The target is a KTSC domain-containing protein from Kelleziovirus.

Target sequence: MQQAETTRFQRVDGTFGETVEYSTKTGNILAYVDYSKDGASASCTVFTPWKGTSRYYGPRPAAKAEGIVKRHLTTENYSTGEGE

Starting antibody Fv, numbered sequentially along each chain: VH: QVQLQQSDAELVKPGASVKISCKASGYTFTSYAIHWVKQKPEQGLEWIGYIDPKDGEAKYNEKFKGKATLTADKSSSTAYMQLNSLTSEDSAVYFCKMYFSSYWGQGTTLTVSS VL: DIVMTQSQKFMSTSLGNRVSVTCKASQNIYRLVAWFQQKPGQSPKTLIYSAHKRLSGVPDRFTGSGSGTDFTLTINNVQSEDLAEYFCQQIYSQPYTFGGGTKLEIK

All structures and binding outcomes here are computed predictions, not measurements.

## VH Asp52Asn

The VH Asp52Asn mutant probably binds less strongly than the starting design. In CDR-H2, Asp52 lies against target Lys51 and forms a salt bridge with it. Asparagine has nearly the same shape but no charge, so losing that pairing is the likely cause, although the mutant cannot be placed reliably on the target. The starting design remains the running best.

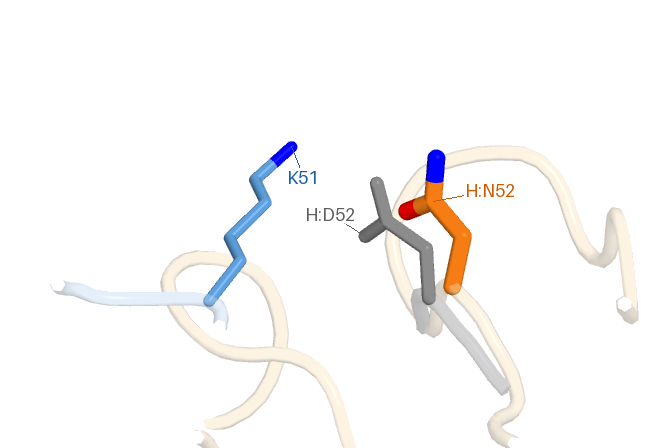
VH Asp52Asn overlaid on the earlier pose near target Lys51, with the old side chain gray, the new one orange and the target blue. These views use one predicted model apiece and draw its polar contacts as dashes; the text follows the consensus of the predictions, so the two can differ.

## VH Phe100Lys

Against the running best, VH Phe100Lys is predicted to be equivalent. This CDR-H3 phenylalanine rests on target Asn28, Pro49 and Trp50, whereas lysine only grazes Asn28. Elsewhere, VH Tyr32 gains a hydrogen bond to the backbone of target Gly81, and VL Tyr30 loses one to target Arg11. The ring seems dispensable, but lysine offers no advantage, so Phe100 stays.

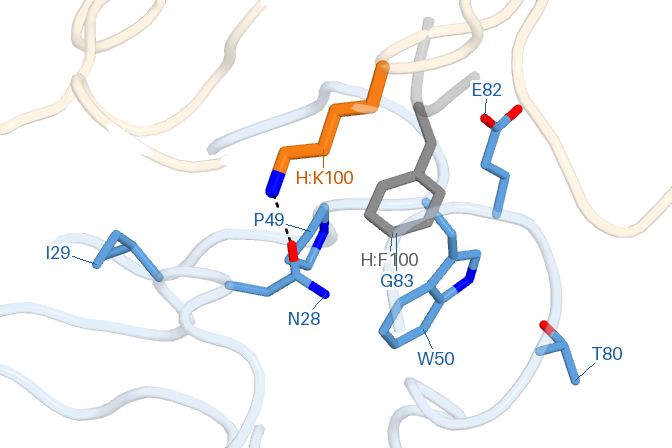
VH Phe100Lys with nearby target residues, including Asn28, Pro49 and Trp50.

## VL Ser93Ala

Under VL Ser93Ala, predicted affinity holds steady. Serine and alanine both just brush target Ser54 from CDR-L3, which suggests that the binder's hydroxyl does little here. The mutation is not kept.

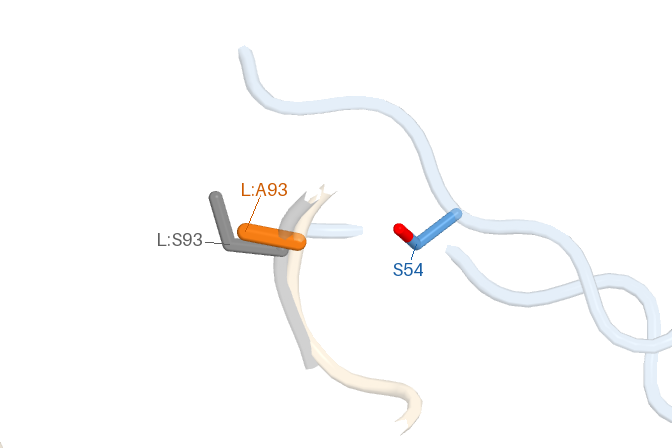
VL Ser93Ala beside target Ser54.

## VL Tyr96Phe

After VL Tyr96Phe, the binder is expected to hold the target about as tightly as the running best does. Tyr96, in CDR-L3, hydrogen-bonds to the backbone and side chain of target Ser54. Phenylalanine gives up those bonds and settles against target Gly52. Perhaps the bonds only just repay the cost of taking the hydroxyl out of water. Tyr96 is retained.

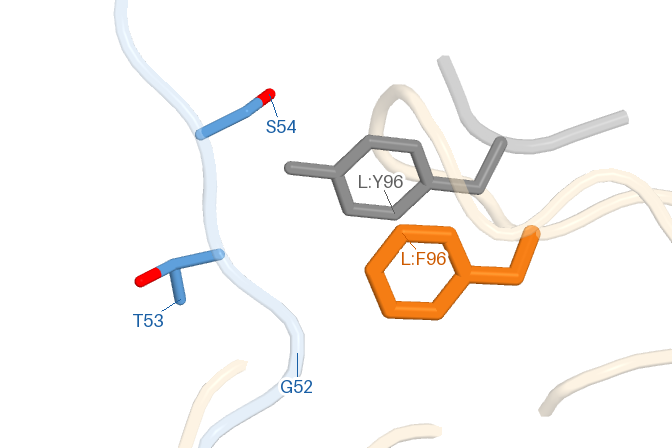
VL Tyr96Phe with target Gly52, Thr53 and Ser54.

## VH Asp52Asn/VL Tyr96Phe

VH Asp52Asn/VL Tyr96Phe appears detrimental to predicted binding. The pair removes both the charge facing target Lys51 and the hydroxyl facing target Ser54, and no dependable pose emerges. Given the single mutants, Asp52Asn is the likelier cause. Neither mutation is carried forward.

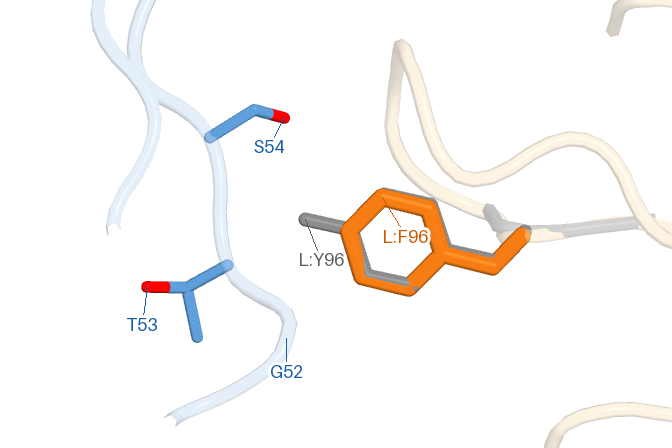
VL Tyr96Phe from the double mutant, overlaid on the earlier pose near target Gly52, Thr53 and Ser54.

## VH Phe100Tyr/VL Tyr96Glu

The VH Phe100Tyr/VL Tyr96Glu mutant probably binds as strongly as the running best. Tyr100 still lies on target Asn28 and Pro49 and adds a hydrogen bond to Asn28, but leaves Trp50. Glu96 loses the bonds to target Ser54 and scarcely reaches Gly52.

The pose also shifts. VH Ala33 makes a backbone-to-backbone hydrogen bond with target Trp50, while target Lys51 gains packing from VH Tyr50 and a salt bridge from VH Glu57. VL Tyr30 lets go of target Phe9 and Arg11. Gains and losses may simply cancel, and the running best is unchanged.

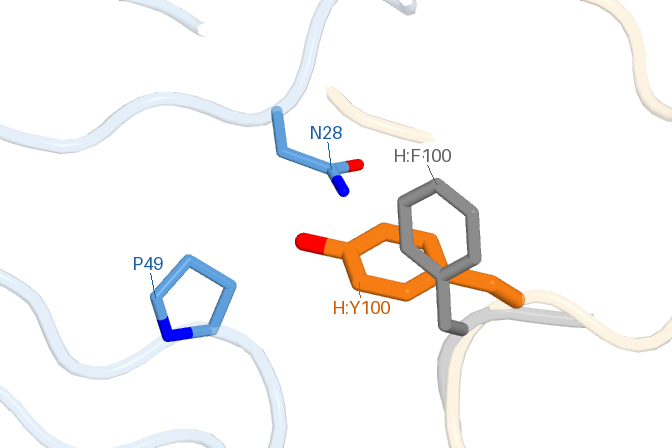
VH Phe100Tyr near target Asn28 and Pro49, with the old binder overlaid on the new pose.

## VL Tyr30Leu

Compared with the running best, VL Tyr30Leu is computed to be weaker. This CDR-L1 tyrosine sits against target Phe9 and Tyr32 and hydrogen-bonds to target Arg11 and Asp34. The mutant's placement is uncertain, but leucine has neither the flat ring nor the hydroxyl, which plausibly explains the loss. Tyr30 stays.

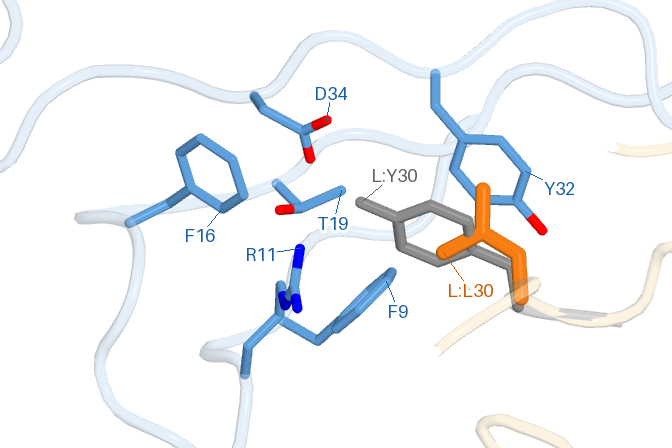
VL Tyr30Leu overlaid on the earlier pose, with target residues including Phe9, Arg11, Tyr32 and Asp34.

## VH Tyr99Glu

Under VH Tyr99Glu, modelled affinity goes down. Tyr99, in CDR-H3, covers target Gly52, where the lack of a side chain lets a ring approach the backbone. A carboxylate would probably be costly to bury there, though there is no reliable mutant pose to confirm it. The mutation is dropped.

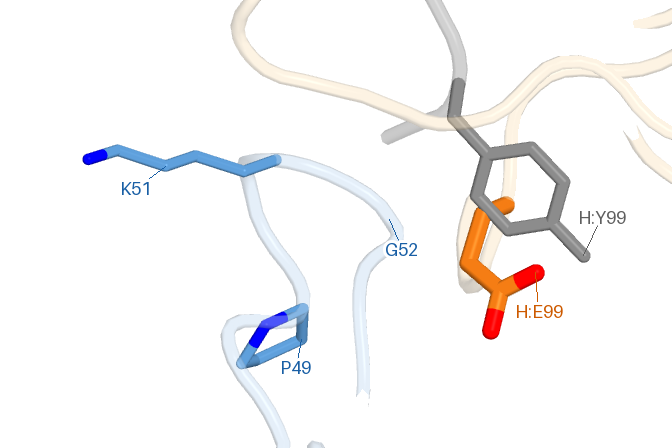
VH Tyr99Glu with target Pro49, Lys51 and Gly52.

## VL Asn28Tyr/Ser93Leu

After VL Asn28Tyr/Ser93Leu, the binder is predicted to hold the target far more tightly than the running best does. In CDR-L1, Tyr28 leans on target Arg11, as the asparagine did. Leu93 keeps a glancing contact with target Ser54 and adds another with Tyr56.

Such modest contact changes hardly explain so large a gain. An aromatic ring may offer arginine a better surface, and leucine adds nonpolar bulk, but this mutant cannot separate their contributions. Both go forward in the new running best.

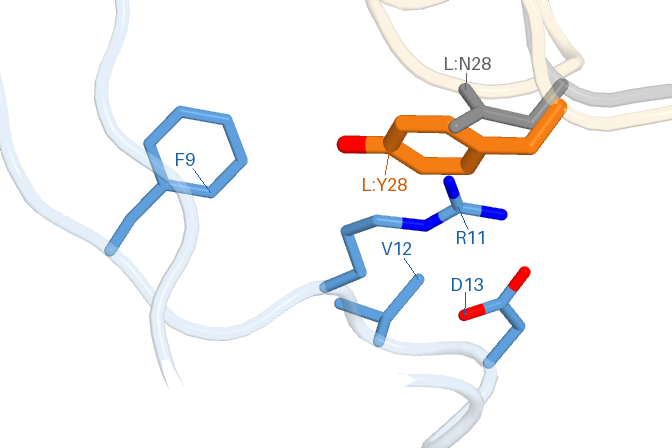
VL Asn28Tyr with target Phe9, Arg11, Val12 and Asp13.

## VL Tyr30Met

VL Tyr30Met appears severely detrimental to computed binding. In the running best, Tyr30 hydrogen-bonds to target Arg11 and Asp34 and rests on target Tyr32. The mutant has no trustworthy pose. As with leucine, a largely nonpolar side chain seems unable to replace the ring and its polar tip, so Tyr30 is kept.

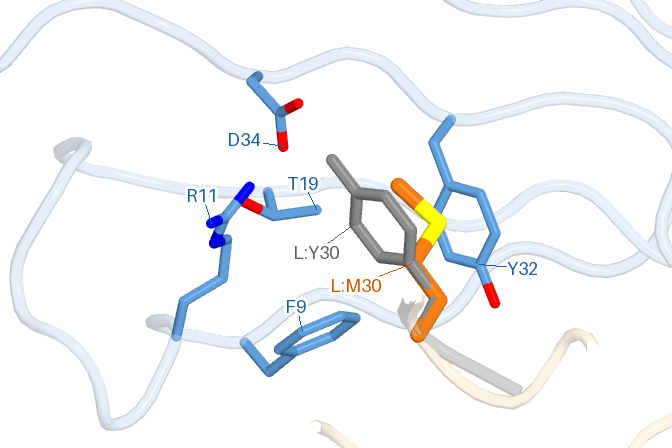
VL Tyr30Met overlaid on the earlier pose, with target residues including Arg11, Tyr32 and Asp34.

## VH Lys54Ala/VL Tyr30Arg

The VH Lys54Ala/VL Tyr30Arg mutant probably binds far less strongly, and its position on the target is unresolved. Lys54, in CDR-H2, has no consistent target contact, so suspicion falls on the loss of Tyr30, although neither mutation is tested alone. Arginine could in principle pair with target Asp34, but it lacks the aromatic ring and would bring positive charge near target Arg11. Both mutations are discarded.

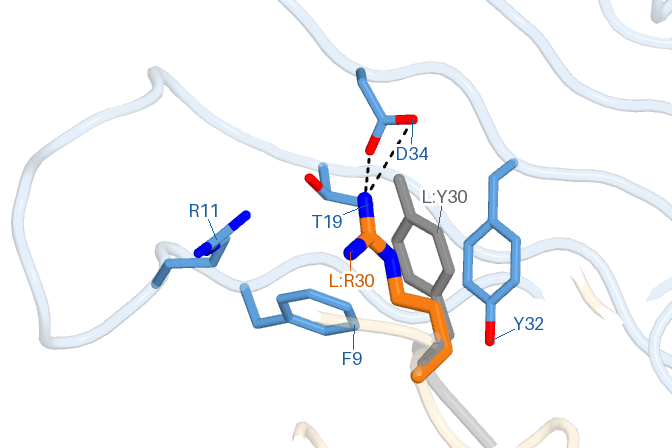
VL Tyr30Arg with target Phe9, Arg11, Thr19, Tyr32 and Asp34.

## VL Leu93Arg

Set against the running best, VL Leu93Arg is predicted to be equivalent. Leucine only skims target Ser54 and Tyr56, while arginine lies more fully against Tyr56. That such different side chains fare alike suggests a tolerant position. Leu93 remains.

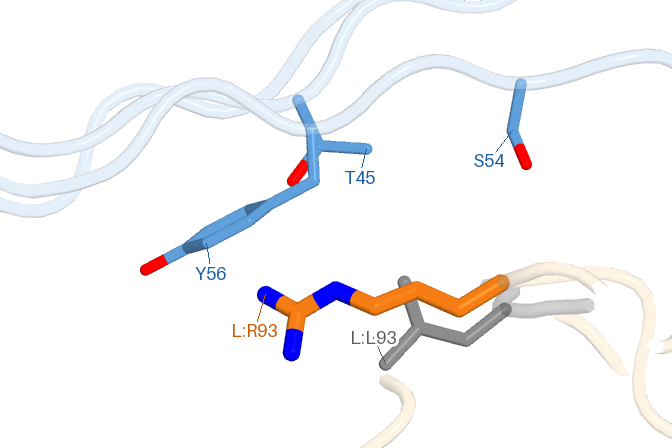
VL Leu93Arg with target Thr45, Ser54 and Tyr56.

## VL Leu32Met

Under VL Leu32Met, predicted affinity goes up. From CDR-L1, both side chains meet the hydrophobic patch formed by target Ile29, Tyr32 and Phe47. Nearby, VL Tyr30 gains packing against target Asp34, and VL Arg31 loses its contact with target Ile29. With its own partners unchanged, the flexible, unbranched methionine may simply fit the patch better. Met32 joins the running best.

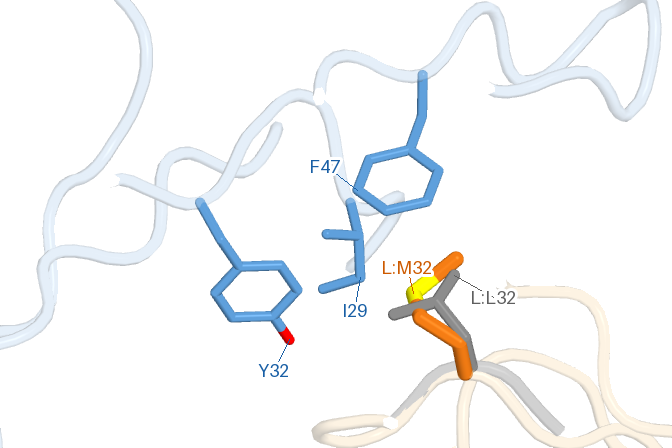
VL Leu32Met with target Ile29, Tyr32 and Phe47.

## VL Ser50Tyr

After VL Ser50Tyr, the binder is expected to grip the target more tightly than the running best does. The small CDR-L2 serine hardly reaches target Gly27 and Ile29. Tyrosine spreads across target Gly27, Asn28 and Ile29 and hydrogen-bonds to the Ile29 backbone, so better coverage of this loop is the likely benefit.

Other contacts adjust. VH Tyr99 trades target Gly52 for Trp50, and VH Phe100 trades target Pro49 for Gly52. VL Tyr28 picks up target Asp13, while VL Tyr30 loses its hydrogen bond to target Arg11. The mutation is carried forward.

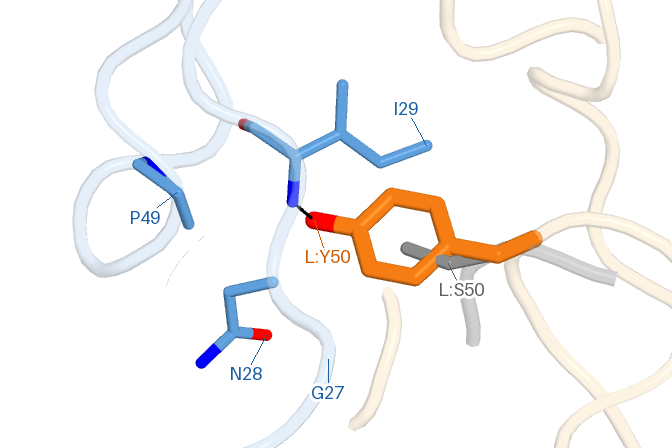
VL Ser50Tyr with target Gly27, Asn28, Ile29 and Pro49.

## VL Tyr28Asn/Tyr92Gln

VL Tyr28Asn/Tyr92Gln appears strongly detrimental to predicted binding. Tyr28 lies against target Arg11 and Asp13, whereas the restored asparagine only grazes Arg11. In CDR-L3, Gln92 preserves the tyrosine's hydrogen bond to target Thr45 and its backbone bond to target Ser54, but loses the packing against Thr45 and Phe47. The pose shifts too. Because those bonds survive, lost aromatic packing is the likelier explanation, though the blame cannot be divided between the sites. Neither mutation is kept.

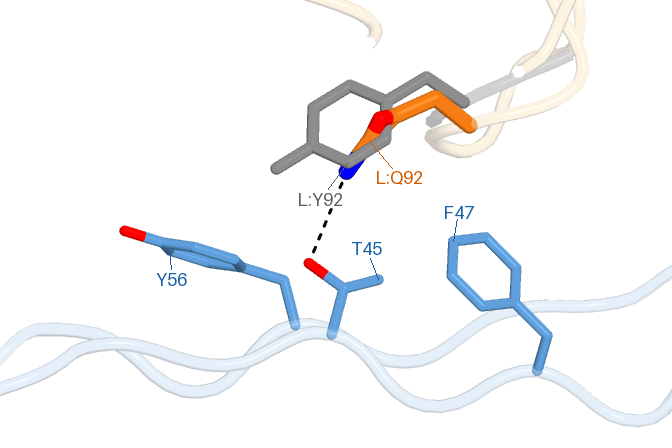
VL Tyr92Gln with target Thr45, Phe47 and Tyr56.

## What this target wants

The best design overall carries VL Asn28Tyr/Leu32Met/Ser50Tyr/Ser93Leu with VH unchanged. It is predicted to bind far more strongly than the starting design, and its interface is modelled with confidence.

Its sequence: VH: QVQLQQSDAELVKPGASVKISCKASGYTFTSYAIHWVKQKPEQGLEWIGYIDPKDGEAKYNEKFKGKATLTADKSSSTAYMQLNSLTSEDSAVYFCKMYFSSYWGQGTTLTVSS VL: DIVMTQSQKFMSTSLGNRVSVTCKASQYIYRMVAWFQQKPGQSPKTLIYYAHKRLSGVPDRFTGSGSGTDFTLTINNVQSEDLAEYFCQQIYLQPYTFGGGTKLEIK

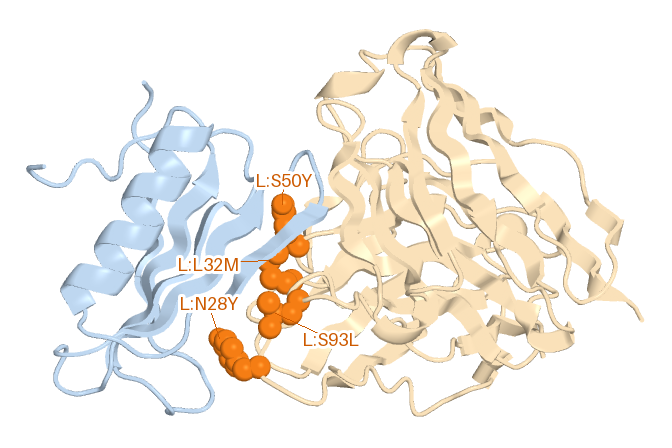
The whole final complex, with the target pale blue, the binder pale orange and the side chains that differ from the start as orange spheres.

On VL, the predictions favor broad aromatic contact. Position 30 calls for tyrosine, which lies on target Tyr32 and hydrogen-bonds to Asp34. Tyrosine also suits position 50, over the target's Gly27 to Ile29 loop, and methionine is preferred to leucine at position 32, on the hydrophobic patch. Tyrosines at 28, against target Arg11, and at 92, against target Thr45 and Phe47, look valuable as well, though that evidence comes only from paired mutations.

On VH, the predictions favor a negative charge at position 52 to meet target Lys51, and tyrosine at 99 beside the target's Pro49 to Gly52 segment. VH 100, VL 93 and VL 96 are more forgiving, and even the hydrogen bonds of VL Tyr96 seem expendable. The changes the predictions warn against are neutralizing VH Asp52, putting glutamate at VH 99, replacing VL Tyr30 with a nonaromatic side chain, and removing the rings at VL 28 and 92 together.